The binder covered a mostly helical surface of a bacterial winged helix-turn-helix transcriptional regulator, where aromatic and aliphatic side chains lay among charged ones. All structures here were modeled, and every effect on binding is a prediction rather than a measurement.

Target sequence: MHGFQVISDPVRRRIIEILAEGEASAGDVGQIIGEEFQLSQPGVSQHLKVLRDNGFVAVRADGARRLYRIVPGPLREIDNWLERYRALWEKPLSALGEELRRSRPHADEDQPGHPAT

Starting minibinder, 82 residues: SRGREVLREILKAMIGSPALSSELFMKIMKLYESVLETGDADEAIEALKRLAKENEGDKRAANMIKYLIGLFEELKKALEAQ

The predicted pose of the binder on its target:
């Protein structure tokens, strides 16, 4: 299971992009997002809540302000998901897999590819 | 390896831009996942070309899809070299 549903929303991806450049208050995010997406401040705050509840951002108090920042954990989980497939793809079939193909006695003509390969 | 770098570039492009609607994003993620599962990019590339045409009235989305087609083509080349 991946967090792709959470970040499938273009507003939430834009918020992630903004916060990747530095911490920001909900008001700062709301000013940018409200203008770009025609959303009210409560609408922007709801997106921030979804991101926070799913671990994509964190918030800390800074006096009377609340500052949001990116949390790397969910993005690391996406990277880990991709890594499972990278291991299968970056290494050709293992030397064992190749040896098993060559070791098949009298296999009816399932020779790999072009002989010159 | 080149295939690993291209896979990462596709994700970075999709996550780092608001150009795709939620629906397009999920459609393309399903195509991406299908390539990961099968090692075959041909059907995904054809589906992306169709999506680009269907969305040509949204320049930002169409441009993103065209960029992704290029990356999927690079992924196809990397898969064929293995």
């Amino acid at each position: 299971m991946h967090g792709f549903q959470v970040i499938s929303d273009p507003v939430r991806r834009r918020i992630i992009e903004i916060l990747a450049e530095g911490e920001a208050s909900a008001g700062d995010v709301g000013q940018i997002i409200g203008e770009e997406f025609q959303l009210s401040q409560p609408g922007v705050s709801q997106h921030l809540k979804v991101l926070r509840d799913n671990g994509f951002v964190a918030v800390r108090a800074d006096g009377a302000r609340r500052l949001y920042r990116i949390v790397p954990g969910p993005l690391r989980e996406i990277d880990n998901w991709l890594e499972r497939y990278r291991a299968l793809w970056e290494k050709p079939l293992s030397a064992l897999g190749e040896e098993l193909r060559r070791s098949r006695p009298h296999a009816d003509e399932d020779q790999p590819g072009h002989p010159a390969t | 390896s080149r295939g690993r770098e291209v896979l990462r570039e596709i994700l970075k492009a999709m996550i780092g831009s608001p150009a795709l609607s939620s629906e397009l994003f999920m459609k393309i993620m399903k195509l991406y996942e299908s390539v990961l599962e099968t090692g075959d990019a041909d059907e995904a590339i054809e589906a992306l070309k169709r999506l680009a045409k269907e969305n040509e009235g949204d320049k930002r989305a169409a441009n993103m899809i065209k960029y992704l087609i290029g990356l999927f083509e690079e992924l196809k080349k990397a898969l064929e070299a293995q």

The binder's first two helices lay across target F4, I7, W81 and L82. The loop between them met target R13, and helix 4 reached target W89. Each round made substitutions in the running best, initially this starting design.

Round 1 made S21D/M29I. Binder S21, in the loop, grazed target S8 and P10, while M29 in helix 2 rested on target F4 and W81. The predicted verdict was strongly beneficial, and both substitutions were carried forward. D21 remained peripheral, I29 kept only target F4, and binder M26 and Q82 gained target Q5 and W89, respectively. The compact isoleucine may have helped seat the helix, but neither substitution was tested alone.

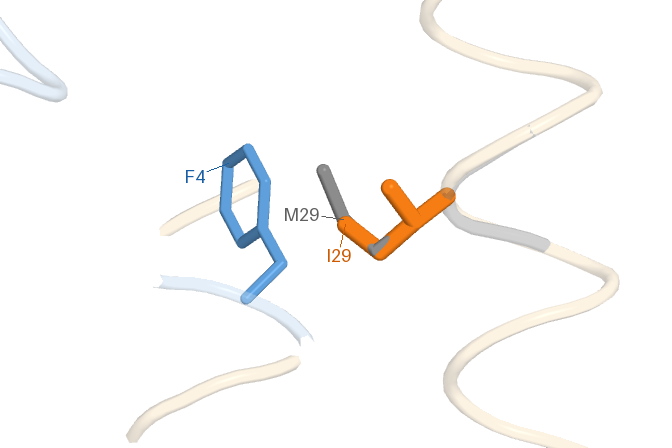
M29I beside target F4, with the old binder laid onto the new pose, the old side chain gray, the new one orange and the target blue. Dashes in these pictures mark polar contacts in a single prediction; the text follows the consensus of the predictions, so the two can differ.

Round 2 tried L36M/R60Y. Binder L36 in helix 2 lay against target W81, L82 and Y85; R60 in helix 4 had no lasting contact. The variant was expected to bind less avidly than the running best. M36 exchanged target W81 for W89, Y60 stayed unengaged, and binder I15 gained contact with target R13. Methionine's flexibility was a plausible cost, though R60Y could have contributed.

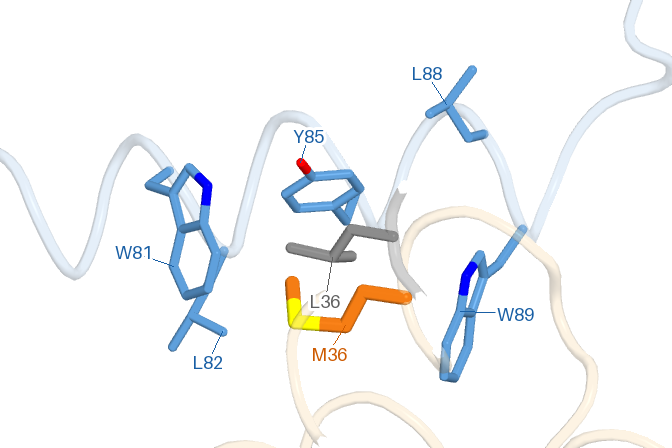
L36M among target W81, L82, Y85, L88 and W89.

Round 3 introduced S1H/E33I. Binder S1 hydrogen-bonded to target E90, and E33 in helix 2 leaned on target W81. Judged against the running best, the pair conferred diminished predicted binding. H1 lost the hydrogen bond, I33 touched target M1 and W81, and the binder shifted. Its R4 gained a salt bridge to target E90, but L11 and F25 left target F4, and Y32 left target W81. That lost packing may explain the decline.

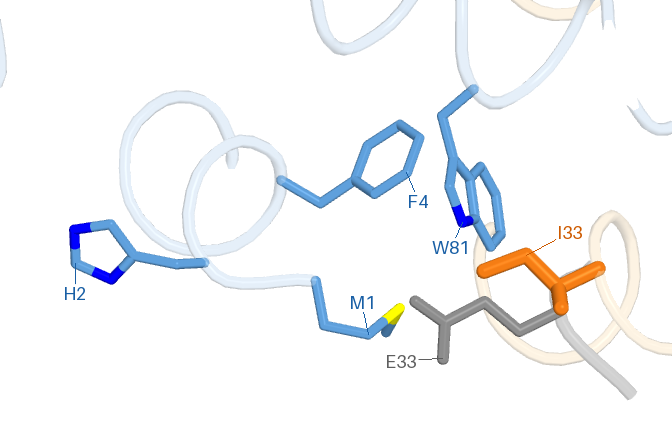
E33I with target M1, H2, F4 and W81.

Round 4 tested S17N/L36A. Binder S17, in the loop, made a backbone hydrogen bond to target R13, and L36 covered target W81, L82 and Y85. The variant was modeled as a worse binder than the running best. N17 preserved the backbone bond, while A36 only skimmed the target. Alanine probably left the hydrophobic patch underfilled, despite a new hydrogen bond from binder E37 to target Y85.

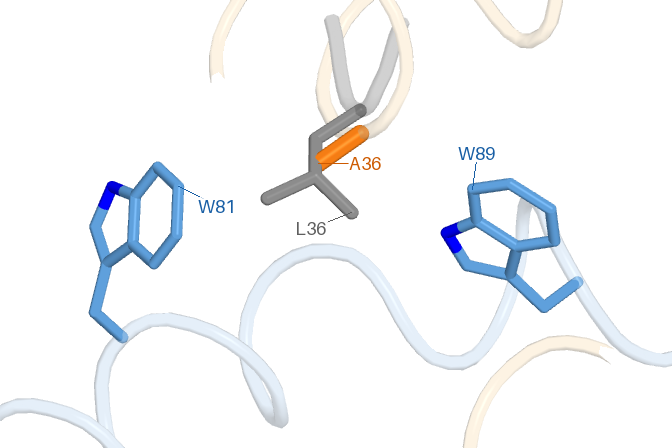
L36A near target W81 and W89, with the old binder laid onto the new pose.

Round 5 made E5W/Q82G. Binder E5 in helix 1 had no regular partner; the terminal Q82 touched target W89 and E90 and hydrogen-bonded to the W89 backbone. The computed binding verdict was roughly steady, and the running best stood. Neither new residue engaged the target, while binder R4 gained a salt bridge to target E90. The terminal contacts appeared dispensable or readily offset.

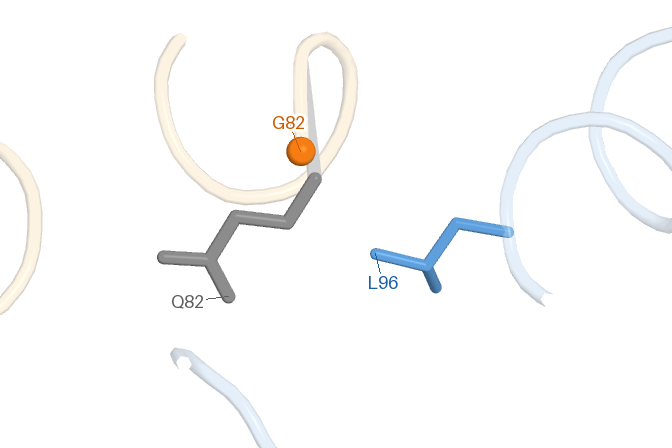
Q82G with target L96, the old binder superposed on the new pose.

Round 6 tried L36K alone, replacing the leucine that met target W81, L82 and Y85. So edited, the binder was predicted to bind far less strongly. K36 found no stable contact, the pose moved, and binder E37 and Q82 lost their packing against target Y85 and W89, respectively. Burying a charge among those hydrophobic side chains was probably too costly.

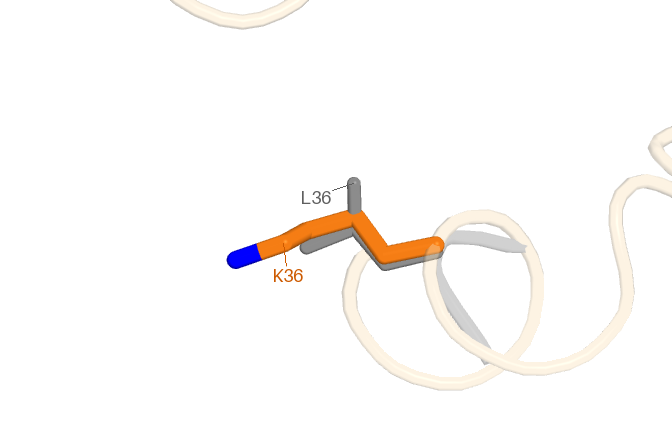
L36K with the old binder laid onto the new pose and no target residue near enough to draw.

Round 7 combined F25D/E37S in helix 2. Binder F25 nestled among target F4, I7, S8 and R13, and E37 lay on target Y85. The predicted verdict was severely detrimental. No reliable complex emerged, so new contacts could not be read. Replacing an interfacial aromatic ring with a small charged group was the likelier cause, though it was not isolated.

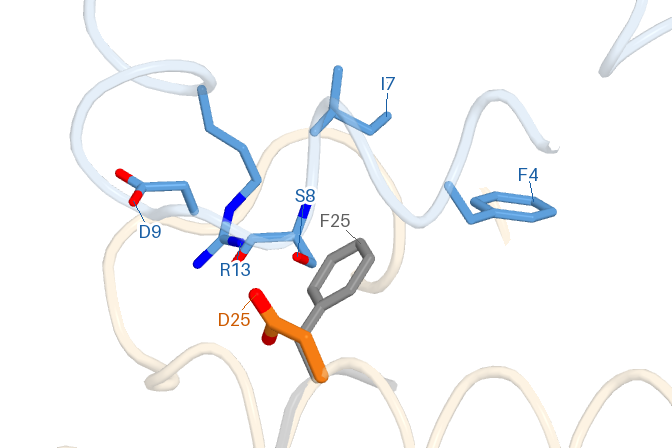
F25D laid onto the earlier pose, with target F4, I7, S8, D9 and R13.

Round 8 tested L79I in helix 4, where the leucine touched target W89. The variant was expected to bind about as avidly as the running best and was not retained. I79 kept that contact, and binder R4 paired with target E90. Either aliphatic shape seemed acceptable here.

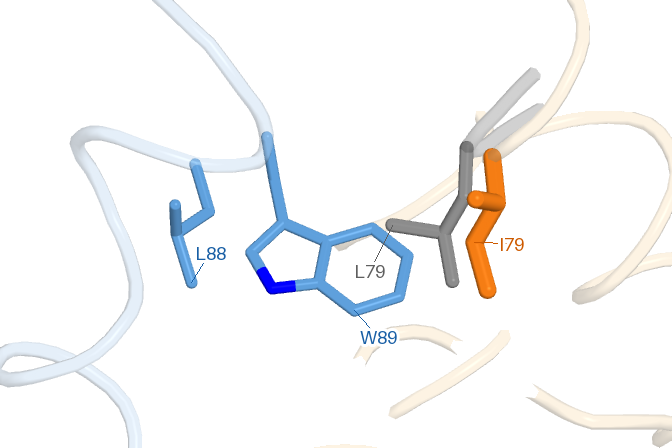
L79I beside target L88 and W89.

Round 9 introduced S22I/E37V. Binder S22, early in helix 2, hydrogen-bonded to the backbone of target S8 and D9; E37 rested on target Y85. Against the running best, the pair greatly diminished predicted binding, and the variant could not be placed with confidence. Isoleucine lacks serine's hydroxyl and may have crowded the target backbone, although valine could also have weakened the helix.

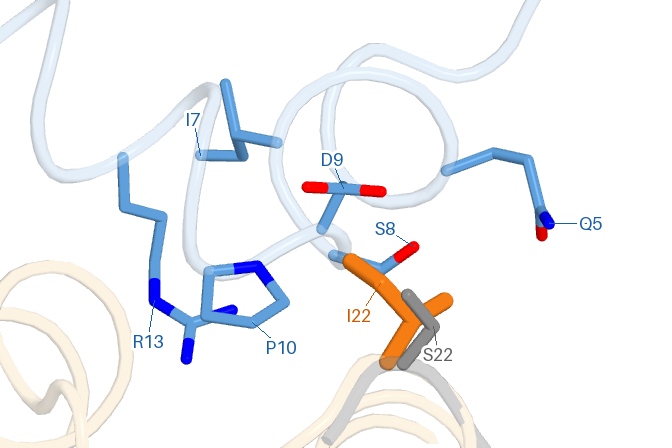
S22I laid onto the earlier pose, near target S8, D9 and P10.

Round 10 made R8H in helix 1, whose arginine formed salt bridges with target D79 and E83. The variant was modeled as about as good a binder as the running best, which stayed in place. H8 only brushed target D79 and L82, and binder L79 lost target W89. The salt bridges may have added little because water competes well for exposed charges.

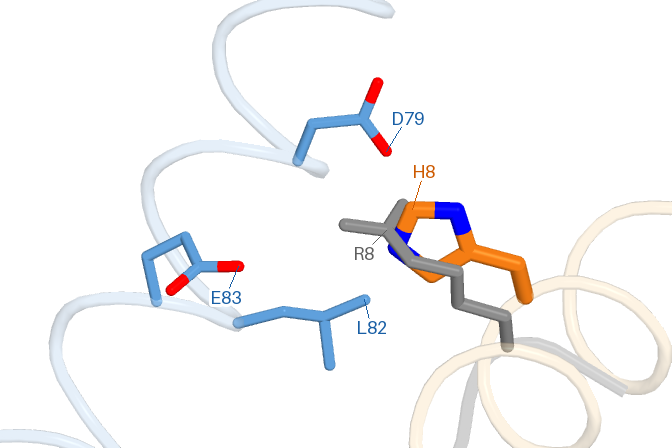
R8H with target D79, L82 and E83.

Round 11 tried E33Q, at the glutamate lying against target W81. Predicted binding held about steady, and the substitution was set aside. Q33 touched target M1 and W81, while binder R4, P18 and L36 gained target E90, F37 and W89, respectively. The negative charge seemed unnecessary, and the added contacts brought no evident advantage.

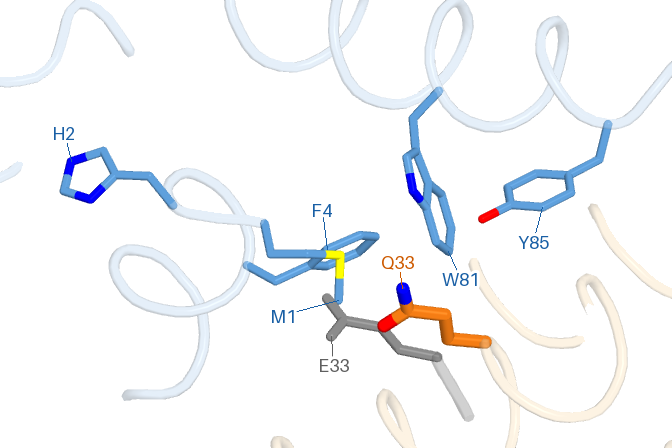
E33Q among target M1, H2, F4, W81 and Y85.

Round 12 tested G16Y/S17W. Binder G16, ending helix 1, scarcely reached target E17, and S17 bonded through its backbone to target R13. With these substitutions, the binder was predicted to bind much less strongly. Y16 settled against target E17, W17 kept the backbone bond, and binder L79 lost target W89. These contacts did not explain so large a drop; the turn may have needed glycine's flexibility or smaller residues.

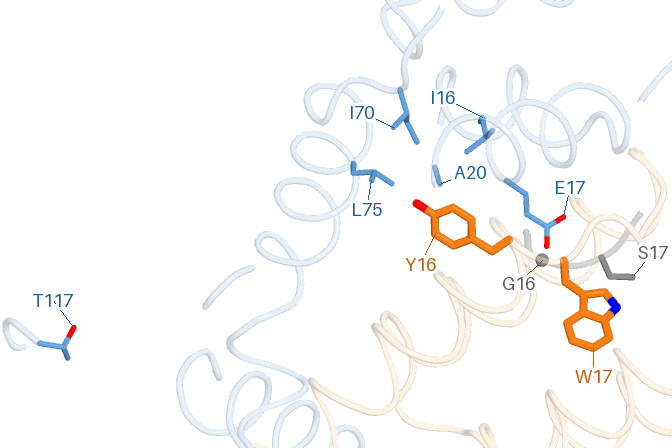
G16Y/S17W with target I16, E17, A20, I70, L75 and T117.

Round 13 made P18T in the loop, where the proline lightly touched target P10, R13 and F37. The computed verdict was strongly beneficial, and the variant became the running best. T18 fitted against target P10, R14 and F37, and binder L36 gained target W89. Removing proline's backbone constraint may have let a modest side chain settle closer.

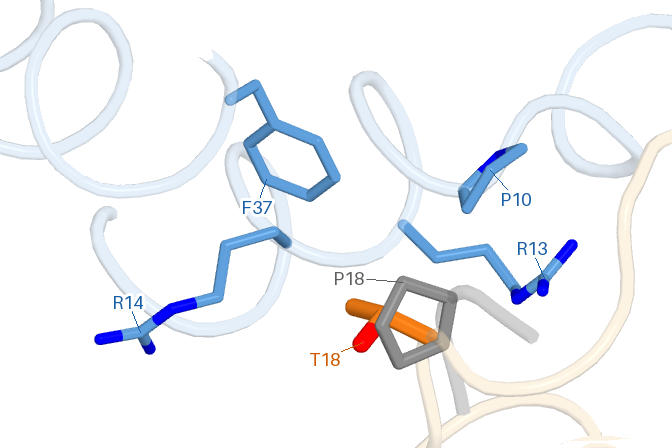
P18T among target P10, R13, R14 and F37.

Round 14 introduced Y32P in helix 2, where the tyrosine lay on target W81. The variant was expected to bind far less avidly than the running best. P32 hardly reached that tryptophan, and binder L36 lost target W81 and L82, although binder L11 and E33 gained contacts. Proline probably distorted the helix as well as removing the aromatic surface.

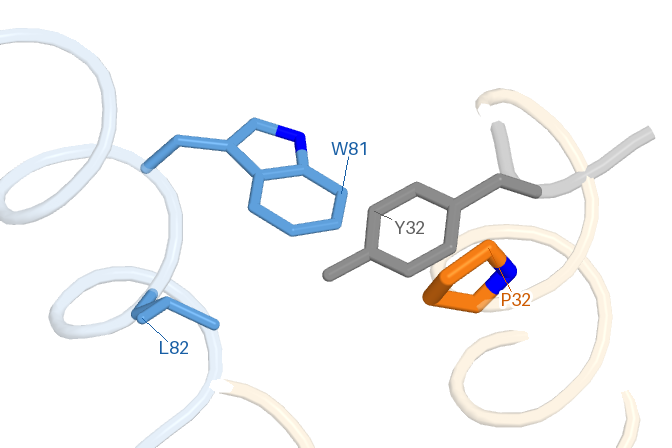
Y32P beside target W81 and L82.

Round 15 combined L7A/L79I, in helices 1 and 4; both leucines touched target W89. Judged against the running best, the pair conferred improved predicted binding and was carried forward. A7 met target L82 and W89, I79 only grazed target L88, and binder L11 and L36 gained target W81 and L88, respectively. Since L79I alone had changed little in an earlier background, alanine was the likelier contributor, perhaps by allowing a closer approach.

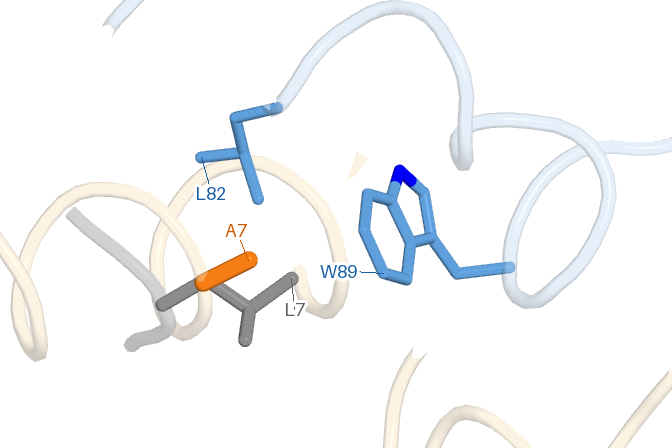
L7A beside target L82 and W89.

Round 16 tried S17Y/Q82R. Binder S17 made its backbone bond to target R13, while Q82 touched target W89 and E90 and hydrogen-bonded to the backbone of target W89 and K91. The variant was a worse predicted binder than the running best. Y17 kept its bond, and R82 switched to the backbone of target L88. Given the earlier tolerance of Q82G, bulk in the loop or a poor arginine fit seemed likelier than the loss of glutamine itself.

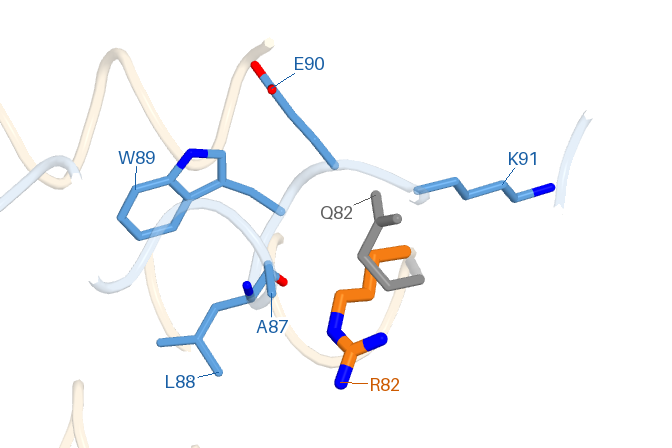
Q82R with target A87, L88, W89, E90 and K91.

Round 17 tested G3Y/L36F. Binder G3 in helix 1 just reached target W89, while L36 now spanned target W81, L82, Y85, L88 and W89. Computed binding worsened sharply. Y3 lay on target R86 and W89, but F36 retained only target L82 and Y85. Binder A7 and L75 lost target W89, and L11 lost target W81. Either ring, or both, may have propped the surfaces apart.

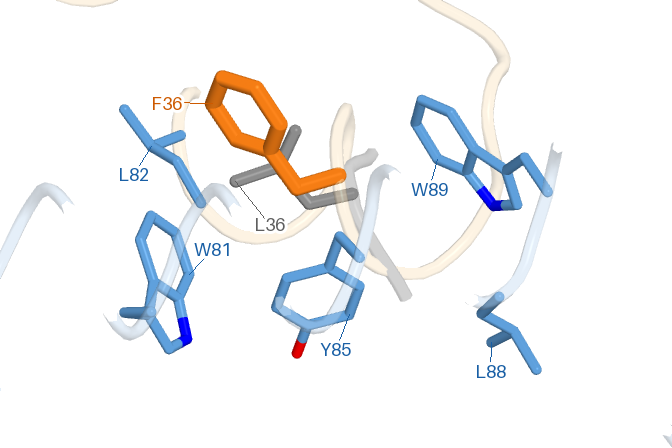
L36F among target W81, L82, Y85, L88 and W89.

Round 18 made T18W/V35I. Binder T18 sat against target P10, R14 and F37, and V35 in helix 2 brushed target L88. Changed this way, the binder was predicted to bind far less strongly. No dependable pose was found. Tryptophan was plausibly too large for the loop site, although V35I was not ruled out.

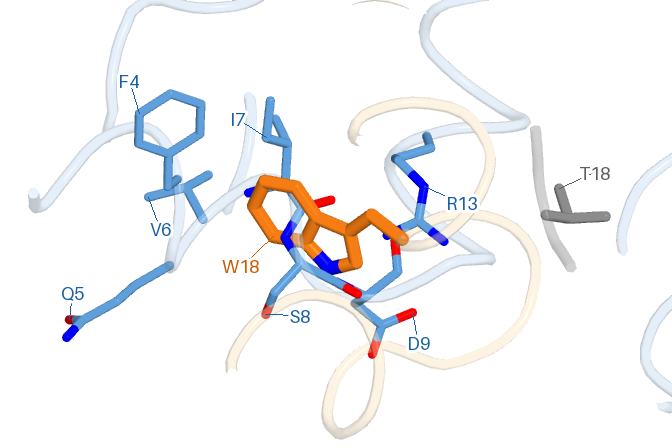
T18W laid onto the earlier pose, with target F4 through D9 and R13.

Round 19 introduced F25E/A78M. Binder F25 contacted target F4, I7, S8 and R13, and A78 in helix 4 skimmed target L88. The predicted verdict was heavily detrimental, and the binder's placement was uncertain. As with F25D, an acid had replaced the ring, suggesting that this site needed hydrophobic bulk, though both variants carried a second substitution.

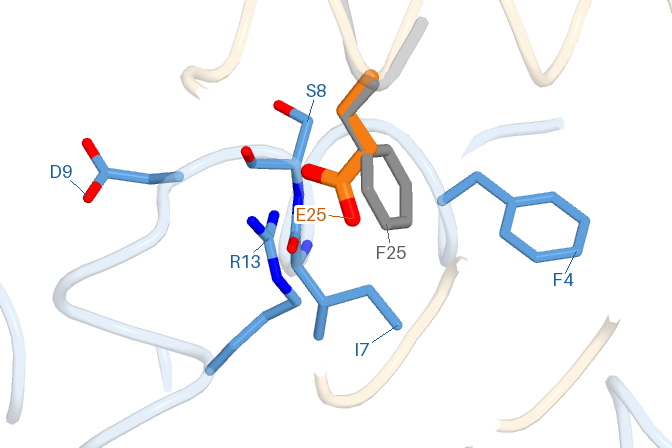
F25E laid onto the earlier pose, with target F4, I7, S8, D9 and R13.

The overall best was the round 15 design, carrying L7A/P18T/S21D/M29I/L79I. It was predicted to bind far better than the start, with a confidently modeled interface.

Its sequence: SRGREVAREILKAMIGSTALDSELFMKIIKLYESVLETGDADEAIEALKRLAKENEGDKRAANMIKYLIGLFEELKKAIEAQ

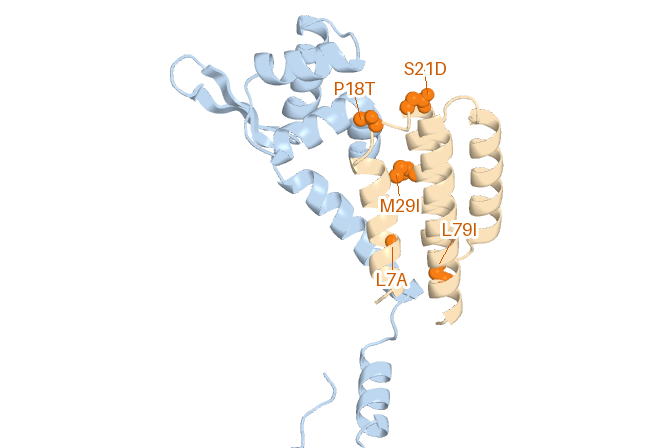
The final complex, with the target pale blue, the binder pale orange and side chains that differ from the start as orange spheres.

The predictions favored a closely fitted hydrophobic face. On helix 2, that meant aromatic F25 against target F4 and I7, M26 and I29 beside target F4, Y32 on target W81 and L82, and L36 in the patch from target W81 to W89. Helix 1 supplied aliphatic L11 and I15, with a small A7 facing target W89. Near the loop, they favored threonine at binder position 18, and the best design kept backbone hydrogen bonds to target R13 and a small hydroxyl, S22, against the backbone of target S8 and D9.

Binder positions 8, 33 and 79 tolerated histidine, glutamine and isoleucine, respectively. The clearest things to avoid were lysine at 36 and proline at 32. Paired substitutions also argued against acids at 25, other replacements for L36, isoleucine at 22, and large aromatics at 3 or 16 through 18.